# Designing an antibody Fv against the RRM domain of RNA-binding protein 26

The target is the RRM domain of RNA-binding protein 26 from Xenopus laevis.

Target sequence: RALKISGFTEGDREYLLPHFAHFGEIEDCQIDDSSLHAIITFKTRAEAEAAAVHGAQFKGQDLKLAWNKP

Starting Fv, with heavy (HC) and light (LC) chains each numbered sequentially: VH: QVQLVESGGGLVQPGGSLRLSCAASGFTVSSYRMSWVRQAPGKGLEWVSAINPYTEITYYADSVKGRFTISRDNSKNTLYLQMNSLRAEDTAVYYCARLQFYGPDEYGLDVWGQGTLVTVSS VL: QSALTQPASVSGSPGQSITISCTGTSSDDGGIFGASWYQQHPGKAPKLMIYGNSKRPSGVSNRFSGSKSGNTASLTISGLQAGDEADYYCSSLDVFKARTVFGTGTKVEIK

Backbone model:
Amino acid sequence: RALKISGFTEGDREYLLPHFAHFGEIEDCQIDDSSLHAIITFKTRAEAEAAAVHGAQFKGQDLKLAWNKP
Amino acid sequence: QVQLVESGGGLVQPGGSLRLSCAASGFTVSSYRMSWVRQAPGKGLEWVSAINPYTEITYYADSVKGRFTISRDNSKNTLYLQMNSLRAEDTAVYYCARLQFYGPDEYGLDVWGQGTLVTVSS
Amino acid sequence: QSALTQPASVSGSPGQSITISCTGTSSDDGGIFGASWYQQHPGKAPKLMIYGNSKRPSGVSNRFSGSKSGNTASLTISGLQAGDEADYYCSSLDVFKARTVFGTGTKVEIK
Repeated sequence: RALKISGFTEGDREYLLPHFAHFGEIEDCQIDDSSLHAIITFKTRAEAEAAAVHGAQFKGQDLKLAWNKP
Repeated sequence: QVQLVESGGGLVQPGGSLRLSCAASGFTVSSYRMSWVRQAPGKGLEWVSAINPYTEITYYADSVKGRFTISRDNSKNTLYLQMNSLRAEDTAVYYCARLQFYGPDEYGLDVWGQGTLVTVSS
Repeated sequence: QSALTQPASVSGSPGQSITISCTGTSSDDGGIFGASWYQQHPGKAPKLMIYGNSKRPSGVSNRFSGSKSGNTASLTISGLQAGDEADYYCSSLDVFKARTVFGTGTKVEIK
């Protein structure tokens, strides 16, 4: 299960993975610094759902989280 | 004042089973990633298992997978480790610990119990 | 995968500074994400000394400082005192496996 992530800045790349690792095992991560867009795929849907519900607060700002097309 | 207290350690024969308990006070165990960490005599720290507070999904070191089961009882505010098919190499002091989340790359096991000794010997 | 690599021991004289290194294997660019450091005296549980590479929990002396450069985290103890003689472990989260990894441990000796 994958989440589309935006709303972070260019200097935030190194913090995205550890932030989302709190919610579960990460199967894949694609970060595009030019568009400031990331896709993180969790090993299970339950972990992705936890990230979708709890993961928007990031370094004092709100990320935009959306489901990546199933 | 937060505290973790382990119990249930002891001497057991190879192939045997043992259940460890970790009673928490001063905080709610279901709100944190709770972990078991062990330390063989004269050796370093080895992470054993953890339970995800959001999903209750459990994680295990390869050395114990299939033999150990972490669980919790939220009504008793207690963490458990069921250890089956015990081997001599499982001999260690077993600690429970709480992972505190401070920020994206800021974590730490900020509360530890005193440890409980498990000895697996014929 | 395997433990983070630390020297087996480091020694110093009272009042000196010492540094303990912690080197991880990373599948990606960052190596260690958010190093933490634990102090353990004989027969006692570990105590969290540093989190987030360089942050100190309340109650931990500012003689303890941490840093990270690339795939190596460092713990520095300044003003070395007899009470600092203990084992020290670094730790990091494996961000892909969602599991805690400990370093091999370093014995600090005061000479």

Every structure and binding effect here is a computer prediction rather than a measurement.

## CDR-H2 and other loop positions

The first mutant combines HC Thr55→Leu, Tyr59→Gln and Tyr107→Lys. In the starting design, our parent, Thr55 rests on target Ala46 and Glu47, Tyr59 lies against Glu25 and hydrogen-bonds to Glu47, and Tyr107 meets His22. The trio is predicted to be strongly unfavorable for binding. The mutant has no reliable bound structure, so no single mutation can be blamed, and the parent stays.

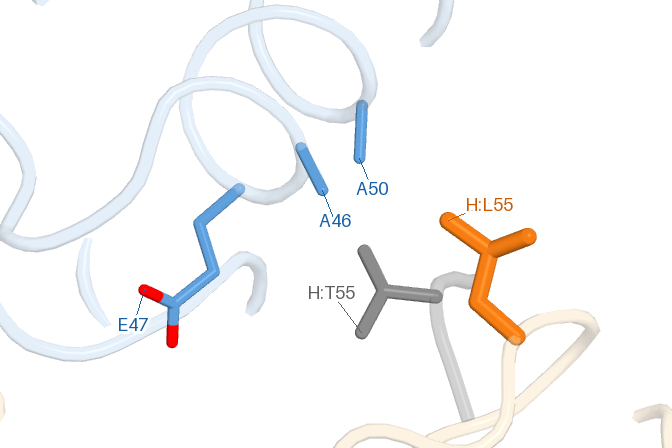
HC Thr55→Leu, laid onto the parent's pose near target Ala46, Glu47 and Ala50, with the old side chain gray, the new one orange and target residues blue. The close-ups each come from a single predicted structure, whose polar contacts are dashed; only those that persist from model to model count as bonds in the text.

LC Asp28→Glu lengthens a CDR-L1 side chain that has no lasting contact with the target. For this binder, the mutation is modelled as binding-neutral. Glutamate keeps the charge and finds no partner either, which probably explains the indifference. Asp28 stays.

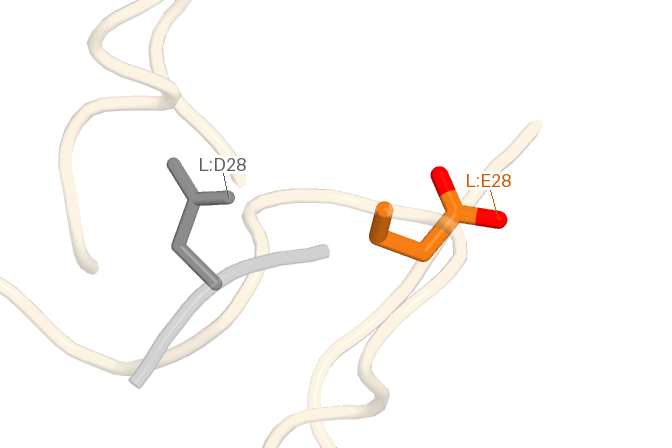
LC Asp28→Glu, with the parent laid onto the new pose and no target residue close enough to draw.

HC Tyr54→Arg replaces a CDR-H2 ring that sits against target Phe23, Ala50 and His54. If it is made, binding is expected to be poorer. Arginine retains only His54, and HC Asn52 loses its hydrogen bond to the target's Phe23 backbone. A flexible, charged chain seems a poor substitute for a flat ring on this largely nonpolar patch, so Tyr54 is kept.

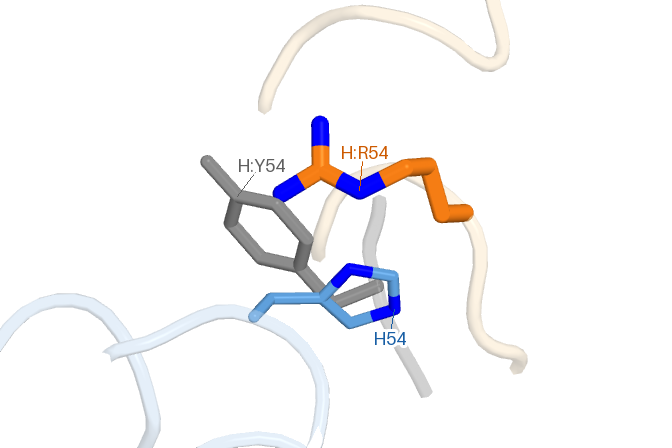
HC Tyr54→Arg beside target His54, with the parent laid onto the new pose.

## The heavy-chain loops along target His22 and Phe23

Next come HC Phe101→Tyr, HC Tyr107→Phe and LC Asp29→Val. Both CDR-H3 rings lean on target His22, while Asp29 has no regular partner on the target. What the set produces is much weaker predicted binding, and it is dropped. No dependable pose emerges, leaving no contacts to explain why such modest-looking changes cost so much.

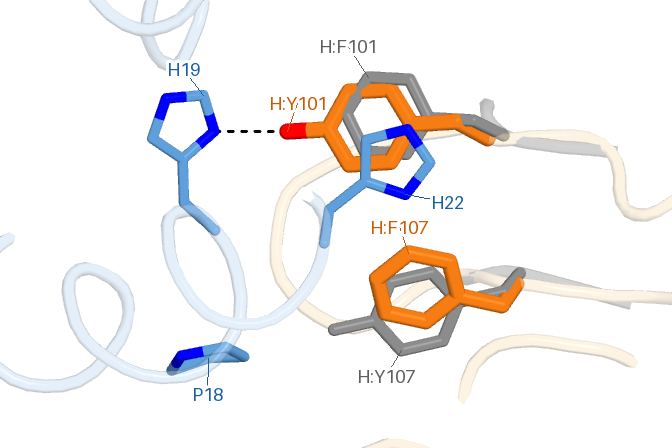
HC Phe101→Tyr and Tyr107→Phe with target Pro18, His19 and His22.

HC Thr55→Lys puts a long, positive side chain where threonine nestles against target Ala46 and Glu47. Relative to the parent, it greatly weakens the modelled association. Lysine forms a salt bridge with target Glu49, but the threonine contacts go, along with the HC Asn52 hydrogen bond and the contact of HC Tyr54 with target Ala50. The close fit of CDR-H2 is apparently worth more than an exposed ion pair. Thr55 remains.

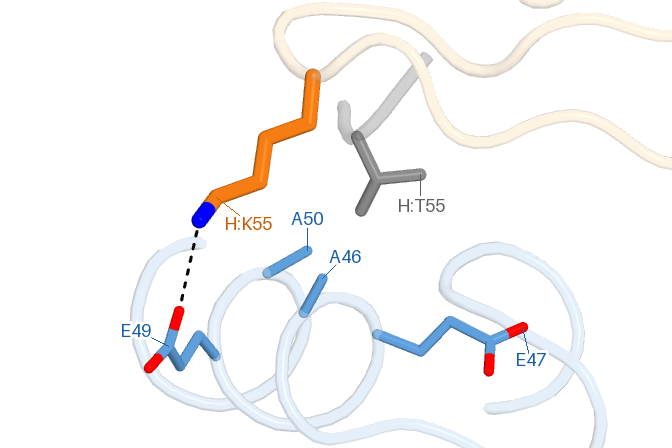
HC Thr55→Lys with target Ala46, Glu47, Glu49 and Ala50.

Another mutant carries HC Asn52→Leu, Gly103→Ser and Tyr107→Phe. Asn52 hydrogen-bonds to the backbone of target Phe23, Gly103 grazes His22, and Tyr107 lies against that same histidine. The combination is computed to be highly unfavorable for binding and is set aside. Phe107 still meets His22, and Ser103 holds no contact. Leu52 touches Phe23 but cannot supply the hydrogen bond, and HC Tyr54 slips off Phe23. Leaving a backbone group without its partner is a plausible cost, though this mutant does not isolate it.

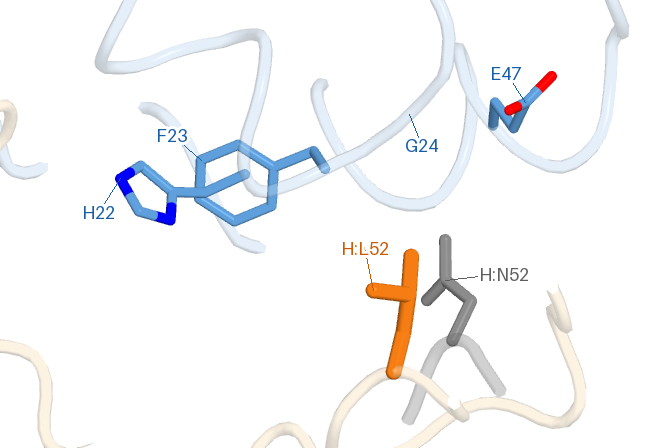
HC Asn52→Leu with target His22, Phe23, Gly24 and Glu47.

HC Asn52→Leu now joins HC Tyr54→Arg and LC Asp29→Asn. The original Asn52 bonds to target Phe23, Tyr54 covers Phe23, Ala50 and His54, and Asp29 makes no sustained contact. For this binder, the set is predicted to hinder binding severely. Leu52 again trades its hydrogen bond for a nonpolar contact, Arg54 touches and hydrogen-bonds to target His54, and Asn29 stays unengaged. Arg54 was already costly alone, and losing Asn52 may add to the damage. The parent is unchanged.

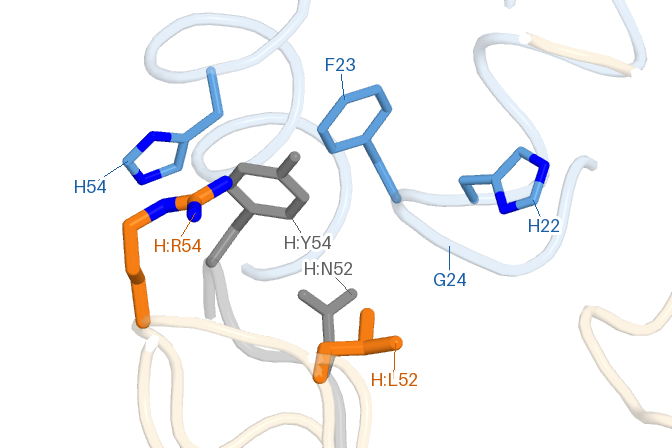
HC Tyr54→Arg and Asn52→Leu near target His22, Phe23, Gly24 and His54, with the parent laid onto the new pose.

## The light-chain loops and HC position 107

LC Asp29→Trp, Phe33→Met and Ala98→Val arrive together. Asp29 does not engage the target, Phe33 rests on target Pro18, and Ala98 in CDR-L3 fits against the Gly24 and Glu25 loop. If these mutations are made, binding is likely to be poorer, so they are not kept. Trp29 finds no partner, Met33 preserves the Pro18 contact, and Val98 reaches only Glu25. LC Phe96 also loses its backbone hydrogen bond to target Ile26. The branched valine may push CDR-L3 away, but the other mutations could contribute.

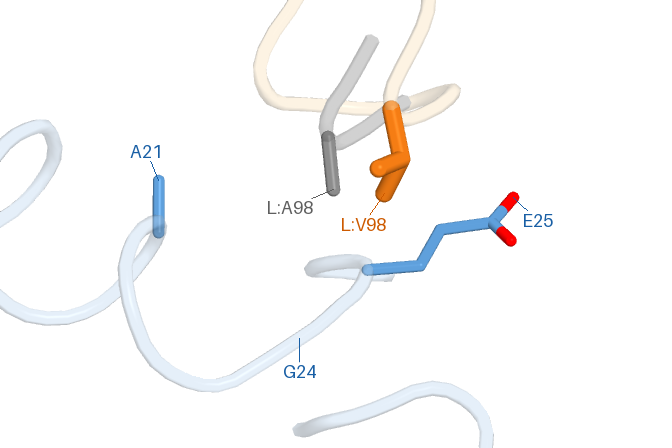
LC Ala98→Val with target Ala21, Gly24 and Glu25.

HC Tyr107→Phe, on its own, removes the hydroxyl from a ring touching target His22. What it produces is essentially unaltered binding in the prediction. Phenylalanine makes the same contact, suggesting that the hydroxyl adds little and that this swap did not, by itself, sink the earlier combinations. The parent keeps Tyr107.

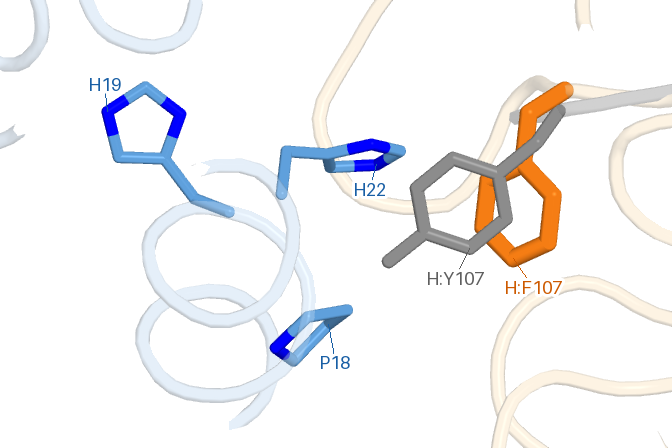
HC Tyr107→Phe with target Pro18, His19 and His22.

LC Asn53→Asp adds a negative charge in CDR-L2, at a position with no persistent target contact. Relative to the parent, it weakens the computed association and is discarded. Aspartate makes no contact either, yet LC Phe96 loses target Leu17 and LC Ala98 loses Gly24. The effect looks indirect, and the contacts do not reveal its cause.

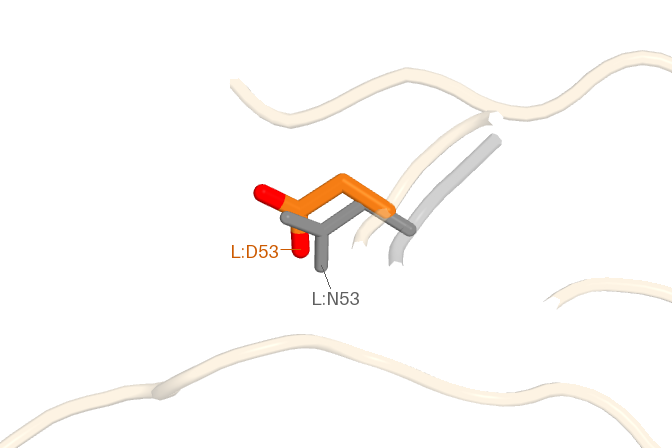
LC Asn53→Asp, with no target residue near enough to show.

## The CDR-H3 tip and the surrounding loops

The next mutant has HC Arg33→His, HC Asp105→Asn and LC Asp28→His. Of the old residues, only Asp105 holds a contact, lying against target Tyr15 and Pro18. The set is predicted to be favorable for binding, and this mutant becomes the parent. His33 meets target His22 and hydrogen-bonds to its backbone, Asn105 keeps the aspartate's contacts, and His28 remains unengaged. The light chain adjusts too, with Val95 gaining a backbone hydrogen bond to target Ile26. Removing a negative charge near target Glu14 may help, but none of the mutations can claim the gain alone.

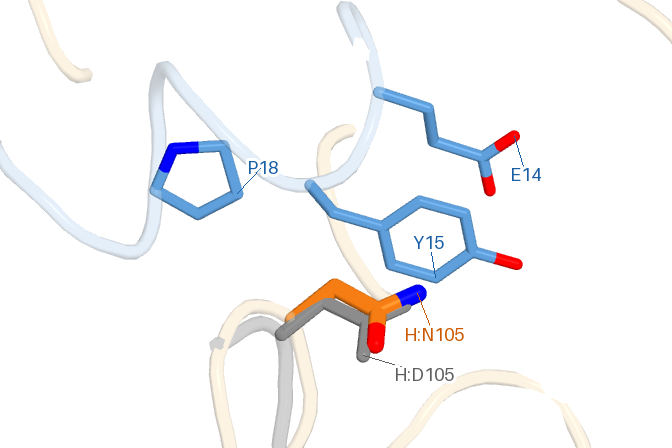
HC Asp105→Asn with target Glu14, Tyr15 and Pro18.

HC Pro104→Ile is then combined with LC Phe33→Ile and Lys97→His. Pro104 sits against target Tyr15, His19 and Phe58, Phe33 covers Leu17 and Pro18, and Lys97 just brushes Glu25. For this binder, the combination is expected to hinder binding greatly, and the parent stands. Ile104 keeps the proline's partners and adds target Lys59, Ile33 loses Leu17, and His97 still only skims Glu25. Bulk at the CDR-H3 tip or the missing LC ring could be responsible, though the contacts change little for so large a drop.

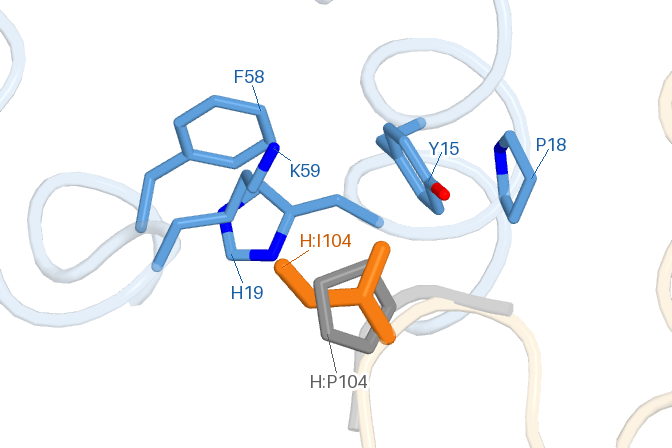
HC Pro104→Ile with target Tyr15, Pro18, His19, Phe58 and Lys59.

HC Pro104→Ala trims away the ring that touches target Tyr15, His19 and Phe58. If it is made, binding is predicted to be better, and the mutant takes over as parent. Alanine gives up Phe58 but keeps Tyr15, and its backbone hydrogen-bonds to both the backbone and side chain of His19. HC Phe101 now reaches His19 as well. Unlike proline, alanine has a backbone NH to donate, and its small size probably lets the loop settle closer.

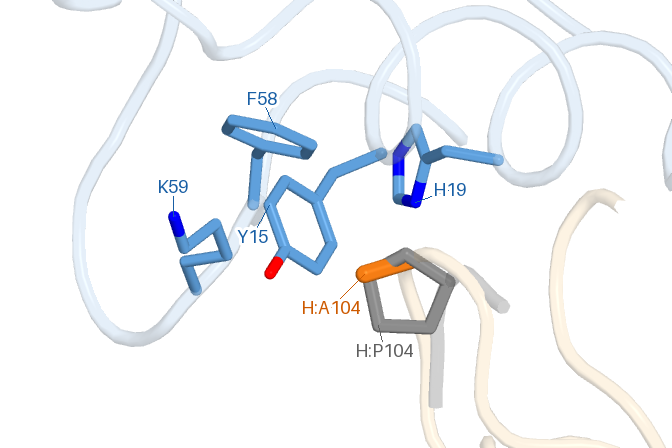
HC Pro104→Ala with target Tyr15, His19, Phe58 and Lys59.

## Around target His19 and His22

HC His33→Gln changes the CDR-H1 residue that touches target His22 and hydrogen-bonds to its backbone. What it produces is about the same modelled binding. Glutamine only grazes His22, and HC Tyr54 loses a hydrogen bond to that residue, so these interactions seem to add little overall. His33 stays.

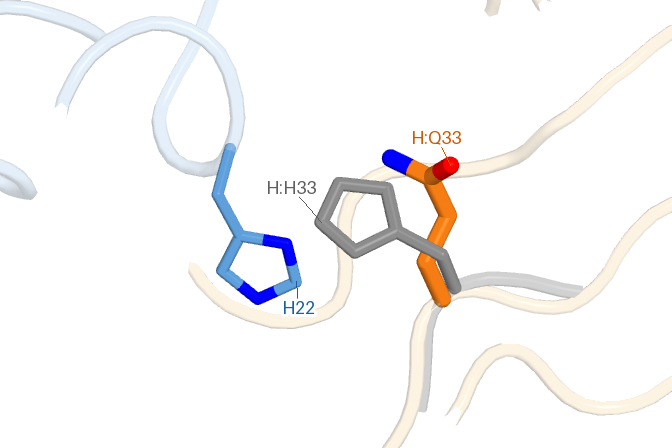
HC His33→Gln beside target His22.

HC His33→Arg exchanges the same His22 partner for the starting residue. Relative to the parent, it leaves the predicted association much as it was, and histidine is retained. Arginine holds no contact, and the HC Tyr54 hydrogen bond again disappears. This suggests that the earlier gain owed more to HC Asn105 or LC His28 than to His33, although the background has since changed.

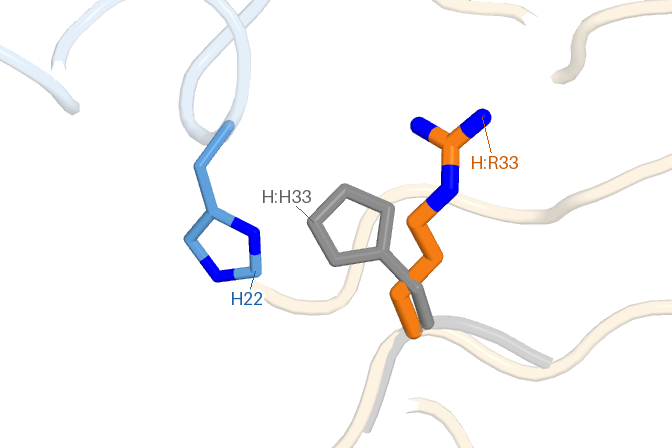
HC His33→Arg beside target His22.

HC Phe101→Tyr, Gly103→Pro and Ala104→Pro all fall in CDR-H3. Phe101 contacts target His19 and His22, Gly103 brushes His19, and Ala104 touches Tyr15 while hydrogen-bonding to His19. The set is computed to be very unfavorable for binding and is not adopted. Tyr101 hydrogen-bonds to His19, and Pro103 holds no contact. Pro104 shifts to target Phe58 and Lys59, keeping a hydrogen bond to the His19 side chain but losing the one between backbones. Adjacent prolines probably restrict the loop to a less suitable shape.

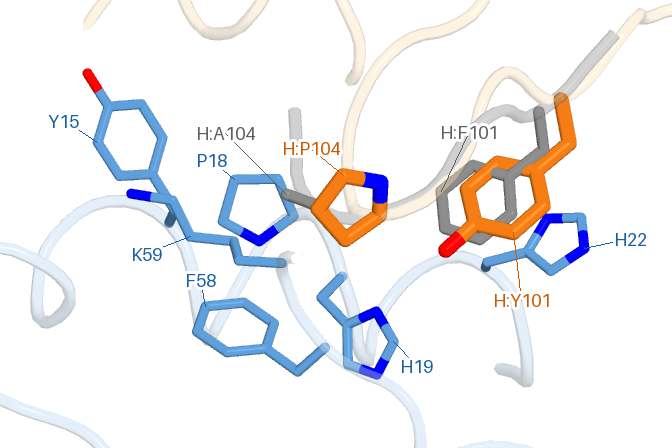
HC Ala104→Pro and Phe101→Tyr with target Tyr15, Pro18, His19, His22, Phe58 and Lys59.

HC Phe101→Tyr alone adds a hydroxyl to the ring lying against target His19 and His22. For this binder, it is predicted to be binding-neutral, so Phe101 stays. Tyr101 hydrogen-bonds to His19, and HC Tyr107 bonds to the backbones of target Pro18 and His22, but HC Ala104 loses its bond to the His19 side chain. The gains and loss seem to cancel, which points to the prolines as the previous mutant's problem.

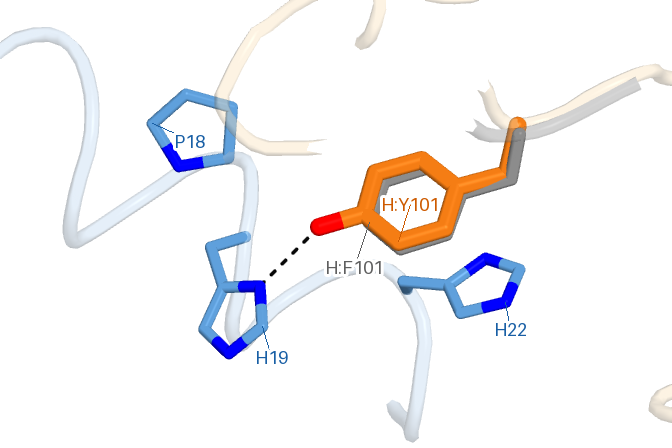
HC Phe101→Tyr with target Pro18, His19 and His22.

## What the target wants

The best design carries HC Arg33→His, Pro104→Ala and Asp105→Asn, plus LC Asp28→His. It has a confidently modelled interface and is predicted to bind better than the starting Fv.

Final sequence: VH: QVQLVESGGGLVQPGGSLRLSCAASGFTVSSYHMSWVRQAPGKGLEWVSAINPYTEITYYADSVKGRFTISRDNSKNTLYLQMNSLRAEDTAVYYCARLQFYGANEYGLDVWGQGTLVTVSS VL: QSALTQPASVSGSPGQSITISCTGTSSHDGGIFGASWYQQHPGKAPKLMIYGNSKRPSGVSNRFSGSKSGNTASLTISGLQAGDEADYYCSSLDVFKARTVFGTGTKVEIK

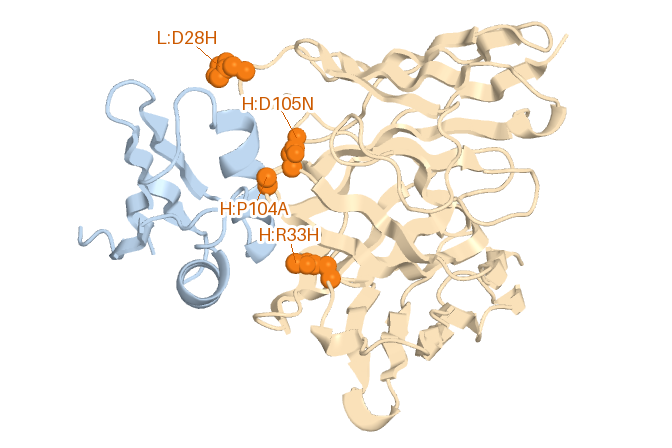
The final complex, with the target pale blue, the binder pale orange and side chains that differ from the start shown as orange spheres.

Along the target helix bearing Tyr15, Pro18, His19 and His22, the predictions favor a small residue with a free backbone NH at HC 104 and an aromatic ring at HC 101. Phenylalanine and tyrosine are comparable there, as they are at HC 107. Neutral Asn105 suits Tyr15 and Pro18, though its benefit is not isolated. HC 33 tolerates histidine, glutamine or arginine.

Against target Phe23 and the surface from Thr44 to His54, the models favor the original CDR-H2: a hydrogen-bonding Asn52, an aromatic Tyr54 and a compact Thr55, flanked by Ile57 and by Tyr59, which bonds to target Glu47. On the light chain, Phe33, Leu93, Val95, Phe96 and Ala98 provide nonpolar cover for target Leu17, Pro18, Ala21, Glu25 and Ile26.

The predictions argue against long, positive side chains at HC 54 or 55, proline at the CDR-H3 tip and aspartate at LC 53. Leucine at HC 52 and replacements of LC Asp29 are suspect too, though they appear only in combinations. Overall, this target is predicted to reward a close fit and backbone hydrogen bonds more than a longer reach for new contacts.